A tryptophan in a loop, beside strands bearing leucines, a tyrosine and a proline, marked the site on this target, a DUF4136 domain-containing protein from Chlorobiaceae. The binder was a nanobody, numbered sequentially along its chain rather than by an antibody scheme. Binding was never measured, and every structure and outcome here came from computational prediction.

Target sequence: MPGGWTTFRSLSDSDQAVFREATSQLLGVKYEPLLVRTQVVAGMNYEYYCLAKVVAPKSTWYPVLVQIFKPLQGKAVVKQIIR

Starting nanobody: QVQLVESGGGLVQAGGSLRLSCAASGRLSGNYIVGWFRQAPGKEREIVGAILWSSDIVYYADSVRGRVTISRDYAQNTVYLQMNSLKPEDTAVYYCAADEIPSSSVRDSPDGLAYWGQGTQVTVSS

Backbone model:
Amino acid sequence: MPGGWTTFRSLSDSDQAVFREATSQLLGVKYEPLLVRTQVVAGMNYEYYCLAKVVAPKSTWYPVLVQIFKPLQGKAVVKQIIR
Amino acid sequence: QVQLVESGGGLVQAGGSLRLSCAASGRLSGNYIVGWFRQAPGKEREIVGAILWSSDIVYYADSVRGRVTISRDYAQNTVYLQMNSLKPEDTAVYYCAADEIPSSSVRDSPDGLAYWGQGTQVTVSS
């Protein structure tokens, strides 16, 4: 049974590692994850509040939510990026 | 609607300290994040750090970690950036910006953070 979502908090080292694992293949945008909340499932759902900047001249920072699923076995994957 | 005004910039010697203020003239709810950014001449604007308005949750960029503290004063509707051990490479225009953290997964923020201040100049001399 899925649990409720936590409130947003600072990232731990493990939260950073999950983020890097799931986002390592994304190109063209710099993501700075500022806050994270989690939901226990068969594995873990993560939602990162990020500031993002397109790697291009005169681009600006904008907020996004990056939703990541970490299964009990296997690699964390990005499920959705919400702007 | 929120308006943001930075103040506290100026000329400071290397190794010195400076406190910047970001005064808001509108309601900041518990779901607002307020960030500090800076842009040095000829460089892209970079994040310095951010604070969640309703809590003690803060984020600091690696380039400034250990040298800055972000805090806020609810009564003055103000966020502060305390900078210590300043270096010449900290010379930049400093901006504050604010946006609401979505309560749901449906949001569109088309052109960046919703509110930006006009900036305050910090110059660190050797």

In the starting model, the binder's framework lay against the target's Leu34, Leu51 and Trp61, with a salt bridge from binder Glu44 to target Lys53. Of the binding loops, CDR1 met the target's Tyr49, CDR2 covered Arg9, Ser10, Glu32, Leu34 and Leu35, and CDR3 reached Phe8, Tyr49, Pro63 and Leu65. Each variant was made from the working design, the best so far, and compared with it. All mutations were in the binder.

## Variant 1

When Ile57 to Met (CDR2) and Ser105 to Arg (CDR3) were introduced, the prediction was looser binding. Methionine kept isoleucine's contacts with the target's Arg9, Ser10 and Leu35, but arginine gave up serine's hydrogen bond to target Gln67 and found no replacement. That loss may have mattered, though neither mutation was tested alone. Both were dropped.

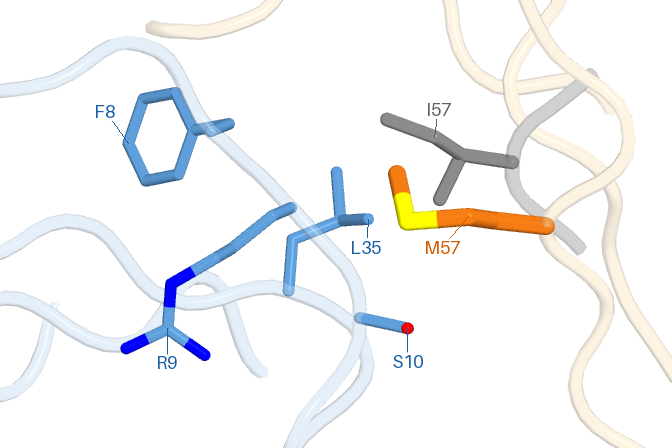
Ile57 to Met by target Phe8, Arg9, Ser10 and Leu35, with the old side chain gray, the new one orange and target residues blue. Each close-up shows one of several predicted models, with close polar atoms joined by dashes; only those that persist from model to model count as bonds in the text.

## Variant 2

Swapping in Ile57 to Val alone left the nanobody a stronger predicted binder. The shorter side chain kept only target Arg9. The pose shifted, bringing binder Tyr59 against target Glu32, while framework Phe37 and Arg45 lost contact with target Trp61. These contacts did not obviously explain the gain, though a smaller residue may have let CDR2 settle better. This became the working design.

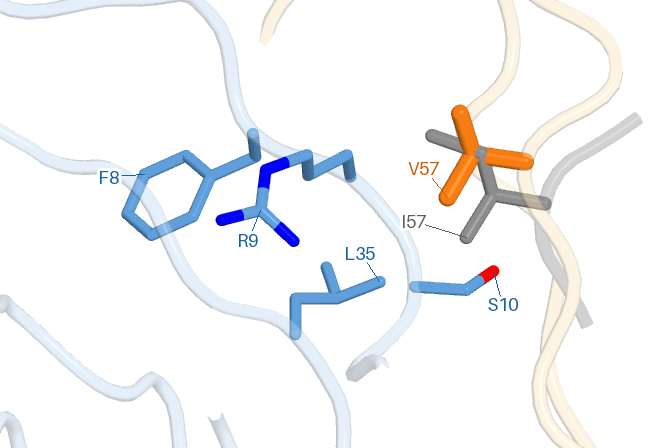
Ile57 to Val by target Phe8, Arg9, Ser10 and Leu35.

## Variant 3

The computed verdict on Ala50 to Met (CDR2) with Asp99 to Phe (CDR3) was improved binding. Alanine had only grazed target Leu34, and aspartate target Pro63. In a shifted pose, methionine rested on Leu34, phenylalanine met the target's Leu51, Trp61 and Pro63, and binder Phe37 regained Trp61.

Both mutations plausibly filled space over a nonpolar surface, where a ring would also be easier to bury than a charge. Their shares could not be separated, and both were carried forward.

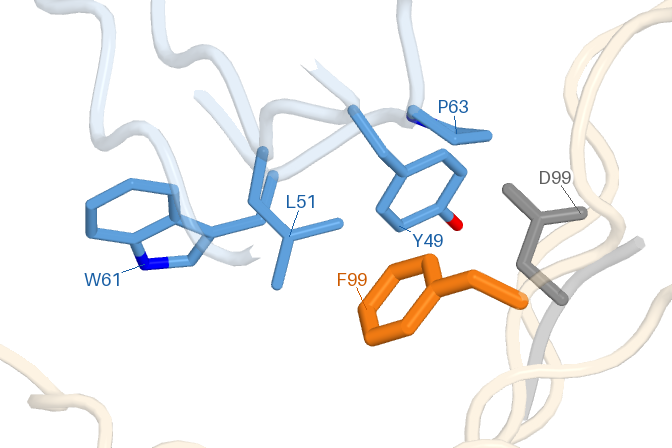
Asp99 to Phe by target Tyr49, Leu51, Trp61 and Pro63, with the old binder laid onto the new pose.

## Variant 4

Once Ser109 to Pro was in place in CDR3, the binder was predicted to bind about as before. Neither residue held the target, and proline's rigidity brought no evident benefit. Binder Arg45 regained its backbone hydrogen bond to target Trp61, while binder Pro102 left target Arg83. Serine stayed.

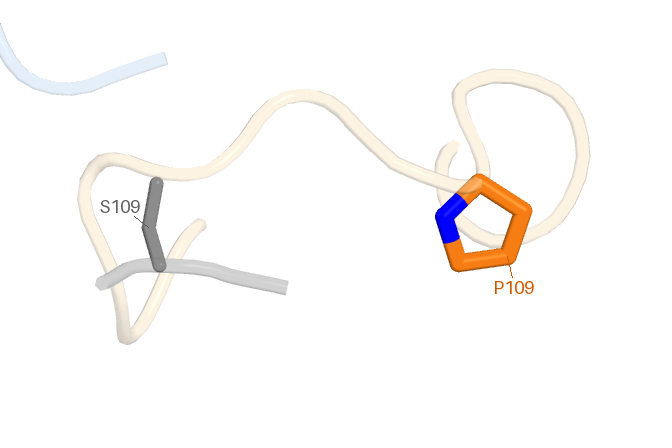
Ser109 to Pro, with the old binder laid onto the new pose and no target residue close enough to draw.

## Variant 5

Ser103 to Asn with Gly112 to Asn, both in CDR3, pushed modelled binding essentially nowhere. Serine had brushed the target's Leu65 and Ile82, and glycine its Pro63. Neither asparagine found a lasting partner, which suggested that those light touches had been worth little. The working design was unchanged.

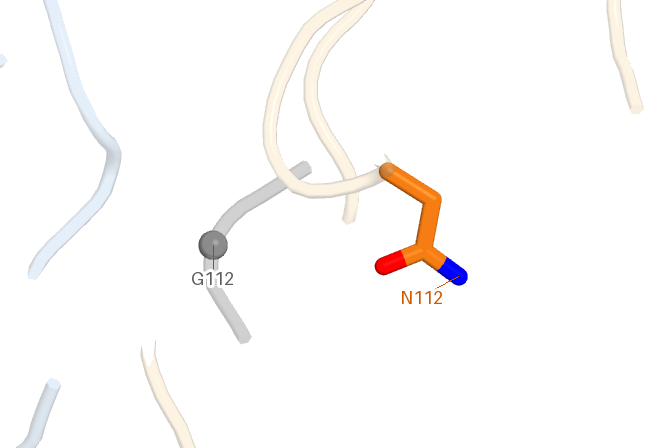
Gly112 to Asn, with the old binder laid onto the new pose and no target residue within drawing range.

## Variant 6

When Tyr59 to Leu was introduced in CDR2, the model showed far looser binding. Tyrosine had hydrogen-bonded to target Glu32 and lain against both it and Leu34. Leucine, with no hydroxyl to offer the carboxylate, kept only Leu34. Binder Ile47, Met50 and Val57 also lost their contacts with target Trp61, Leu34 and Arg9, respectively, so the tyrosine seemed to steady its neighbours too. It was retained.

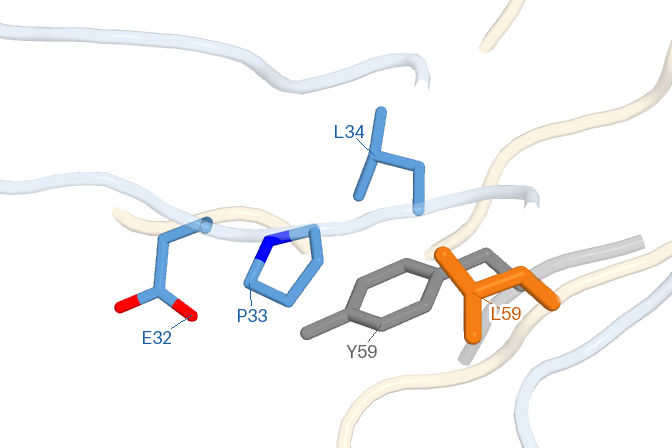
Tyr59 to Leu by target Glu32, Pro33 and Leu34.

## Variant 7

Swapping in Ile101 to Leu and Arg107 to Leu, both in CDR3, left an about equally good predicted binder. Leu101 kept isoleucine's contacts with the target's Tyr49 and Leu65 and added Phe8, while binder Pro102 lost target Ile82. Position 107 had no stable contact either way. The nonpolar patch apparently accepted either isomer at 101, and neither mutation was kept.

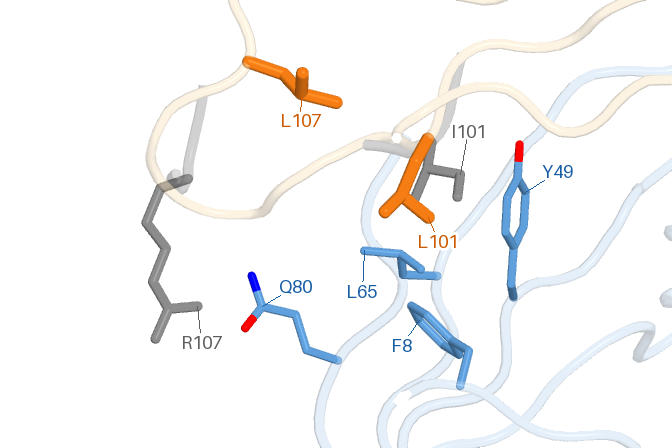
Ile101 to Leu and Arg107 to Leu, with target Phe8, Tyr49, Leu65 and Gln80.

## Variant 8

The modelled verdict on Ile101 to Leu with Gly112 to Ala, again in CDR3, was essentially unchanged binding. This time leucine held target Tyr49 but neither Leu65 nor Phe8, so its earlier reach to Phe8 looked unreliable. Alanine lost glycine's faint touch on target Pro63, and binder Pro110 picked up target Arg83. The working design stood.

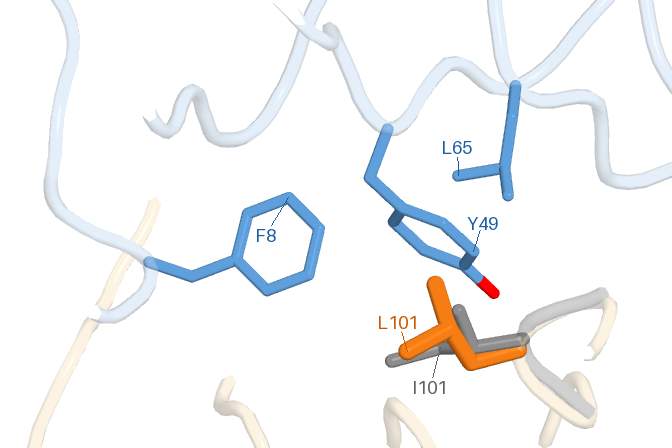
Ile101 to Leu by target Phe8, Tyr49 and Leu65.

## Variant 9

Once Tyr32 to Gly (CDR1) and Leu113 to Ser (CDR3) were made, the binder was predicted to bind more tightly. Neither old side chain had a firm contact in the working design. Serine made none either, and glycine only skimmed target Tyr49.

The gains lay elsewhere. Binder Asn31 formed a backbone hydrogen bond to target Tyr49, binder Ile33 moved from target Leu34 to Leu51, and binder Met50 reached Leu51 too. Glycine's small size and flexibility may have let CDR1 sit closer, although a role for Ser113 could not be excluded. Both entered the working design.

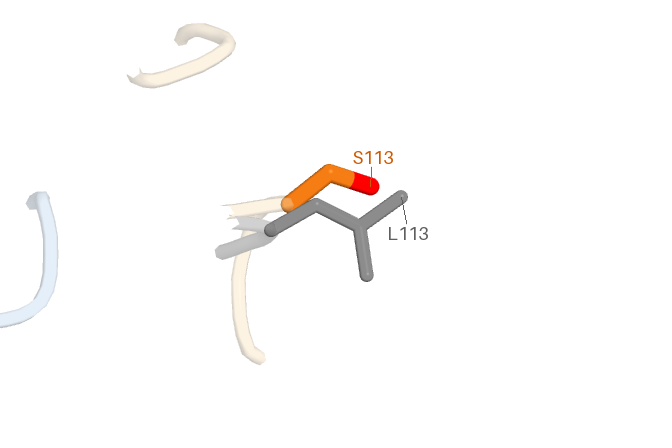
Leu113 to Ser, with no target residue near enough to draw.

## Variant 10

Met50 to Ala (CDR2) with Ser103 to Ile (CDR3) pushed predicted binding sharply downward. Methionine had spanned the target's Leu34 and Leu51, whereas alanine hardly reached Leu34, and binder Ile33 and Ile47 also came off Leu51. Ile103 merely grazed target Leu65, where serine had made no steady contact. Uncovering the leucines was the likelier cause, though it was not isolated. The pair was discarded.

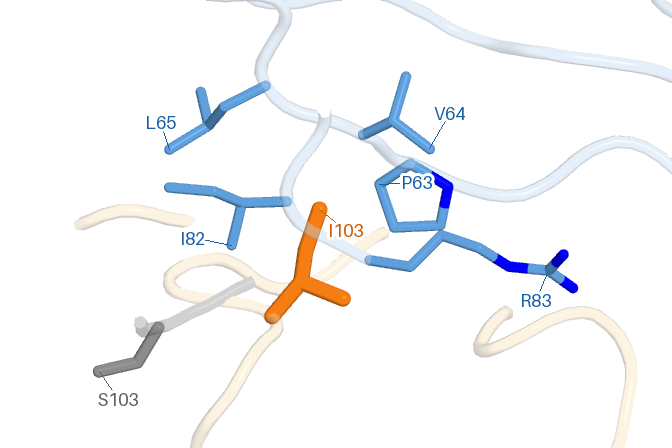
Ser103 to Ile by target Pro63, Val64, Leu65, Ile82 and Arg83.

## Variant 11

When Gly32 to Val (CDR1) and Leu52 to Met (CDR2) were introduced, looser binding was predicted. Met52 kept target Leu35 and added Phe8, but valine lost glycine's light touch on target Tyr49. Binder Asn31 lost its hydrogen bond to Tyr49, binder Ile33 moved to target Leu34 and Leu35, and both it and Met50 left Leu51. This reversed the gains of variant 9, hinting that a side chain at 32 disturbed CDR1. Neither mutation was kept.

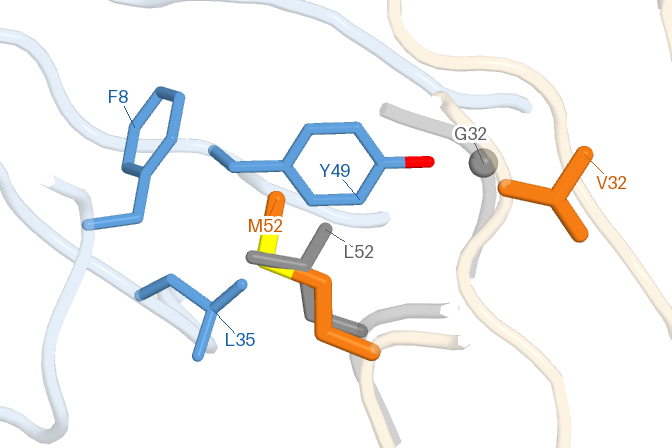
Leu52 to Met and Gly32 to Val, with target Phe8, Leu35 and Tyr49.

## Variant 12

Swapping in Phe99 to Pro and Pro110 to Leu, both in CDR3, left a much weaker predicted binder. The model could not place it reliably, so no new contacts could be read. Phe99 had covered the target's Leu51, Trp61 and Pro63, while Pro110 had held nothing. Losing the ring was a plausible cause, but moving a proline could also have reshaped the loop. Both mutations were rejected.

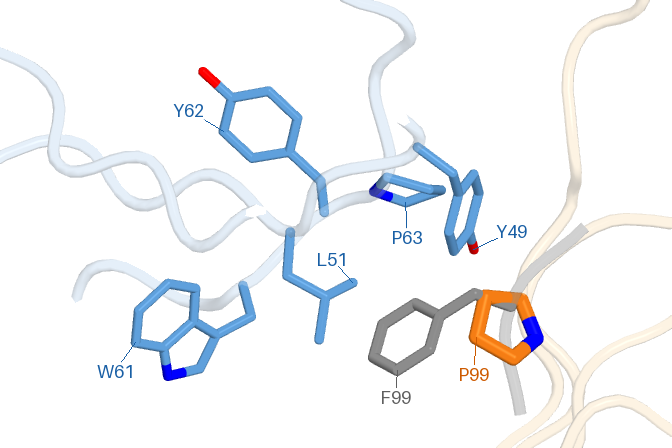
Phe99 to Pro by target Tyr49, Leu51, Trp61, Tyr62 and Pro63.

## Variant 13

The computed verdict on Phe99 to Arg with Glu100 to Ser, both in CDR3, was greatly reduced binding. Again no trustworthy pose emerged. Glu100 had only brushed the target's Tyr49 and Pro63, so suspicion fell mainly on replacing a well-seated ring with a charge on a nonpolar patch. The working design kept both original residues.

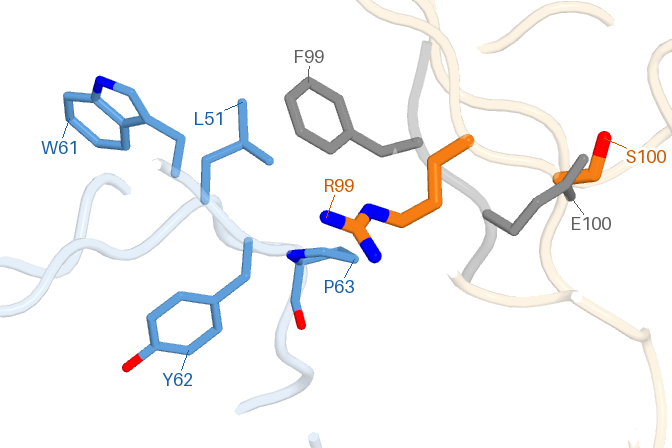
Phe99 to Arg and Glu100 to Ser with target Leu51, Trp61, Tyr62 and Pro63, the variant laid onto the earlier design's pose.

## Variant 14

Once Tyr59 to Leu (CDR2) was combined with Ser104 to Ala (CDR3), the binder was predicted to bind far more loosely. Its placement was too uncertain to interpret. Ser104 had no regular partner, and variant 6 had shown the cost of the leucine alone, so losing tyrosine's hold on target Glu32 probably dominated. Neither mutation was taken up.

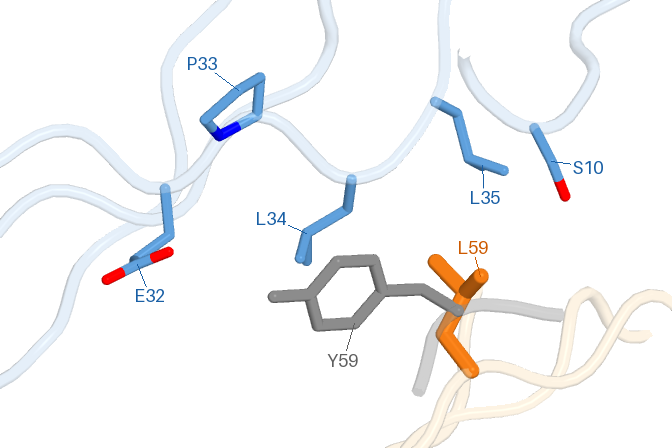
Tyr59 to Leu by target Ser10, Glu32, Pro33, Leu34 and Leu35.

## Variant 15

Gly32 to Leu (CDR1) with Pro102 to Lys (CDR3) pushed modelled binding downward. Proline had nestled among the target's Pro63, Val64, Leu65, Ile82 and Arg83. Lysine kept only Arg83, adding a hydrogen bond to its backbone, seemingly a poor trade for that nonpolar fit.

Leu32 made no steady contact, and as with Val32, binder Ile33 and Met50 left target Leu51. Binder Ile101 also lost its backbone hydrogen bond to target Tyr49. Either mutation could have been responsible, and both were dropped.

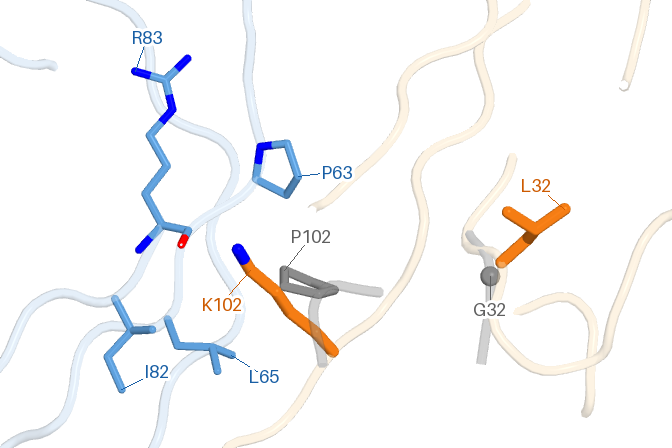
Pro102 to Lys and Gly32 to Leu with target Pro63, Leu65, Ile82 and Arg83, the old binder laid onto the new pose.

## Variant 16

When Val106 to Thr was introduced in CDR3, predicted binding held about steady. Neither of these similarly shaped residues engaged the target, so the added hydroxyl presumably had nothing to act on. Valine stayed.

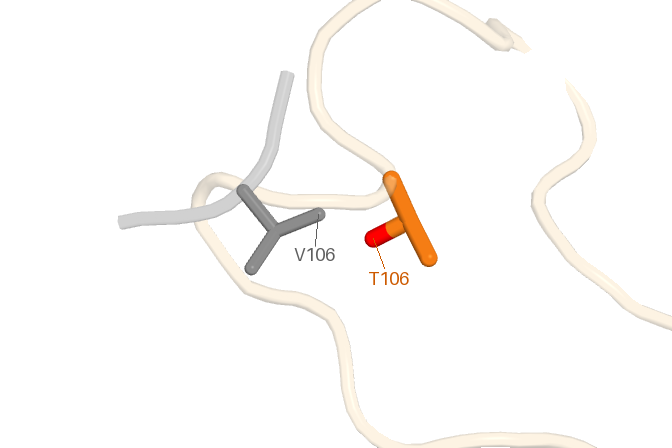
Val106 to Thr, with the old binder laid onto the new pose and no target residue close enough to show.

## The resulting design

The best design was variant 9, carrying Tyr32 to Gly, Ala50 to Met, Ile57 to Val, Asp99 to Phe and Leu113 to Ser. It was predicted to bind far better than the starting nanobody, with a confidently modelled interface.

Final nanobody: QVQLVESGGGLVQAGGSLRLSCAASGRLSGNGIVGWFRQAPGKEREIVGMILWSSDVVYYADSVRGRVTISRDYAQNTVYLQMNSLKPEDTAVYYCAAFEIPSSSVRDSPDGSAYWGQGTQVTVSS

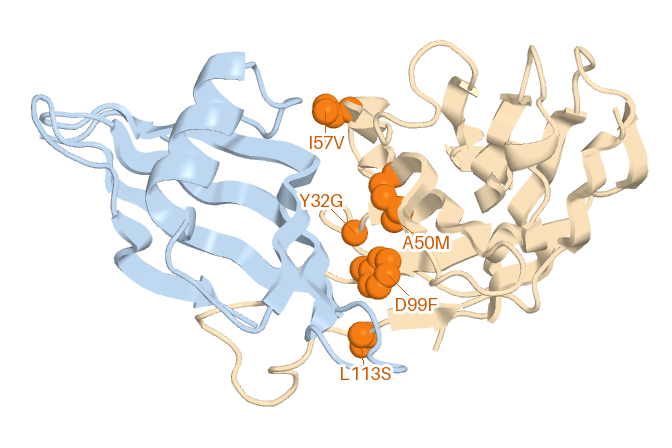
The whole final complex, with the target pale blue, the binder pale orange and side chains that differ from the start as orange spheres.

## What the target wanted

The predictions favored nonpolar cover of the target's Leu34, Leu51, Trp61 and Pro63. In the binder, that meant an aromatic ring at 99 and a long hydrophobic side chain at 50, supported by Ile33, Phe37 and Ile47. Isoleucine or leucine at 101 suited target Tyr49, and compact Pro102 fitted the patch around target Leu65 and Ile82.

Among polar contacts, the clearest case was binder Tyr59, with its hydroxyl on target Glu32 and its ring on Leu34. The final model also held the salt bridge from binder Glu44 to target Lys53, which was never varied, and backbone hydrogen bonds to the target's Ser10, Tyr49 and Trp61. Small residues were favored at binder positions 57 (valine) and 32 (glycine).

The predictions argued against leucine at binder position 59 and, on the evidence of paired mutations only, against alanine at 50, charge or proline at 99, lysine at 102 and bulk at 32. Mutations at binder positions 106, 107, 109 and 112, which had little or no contact with the target, offered no predicted gain.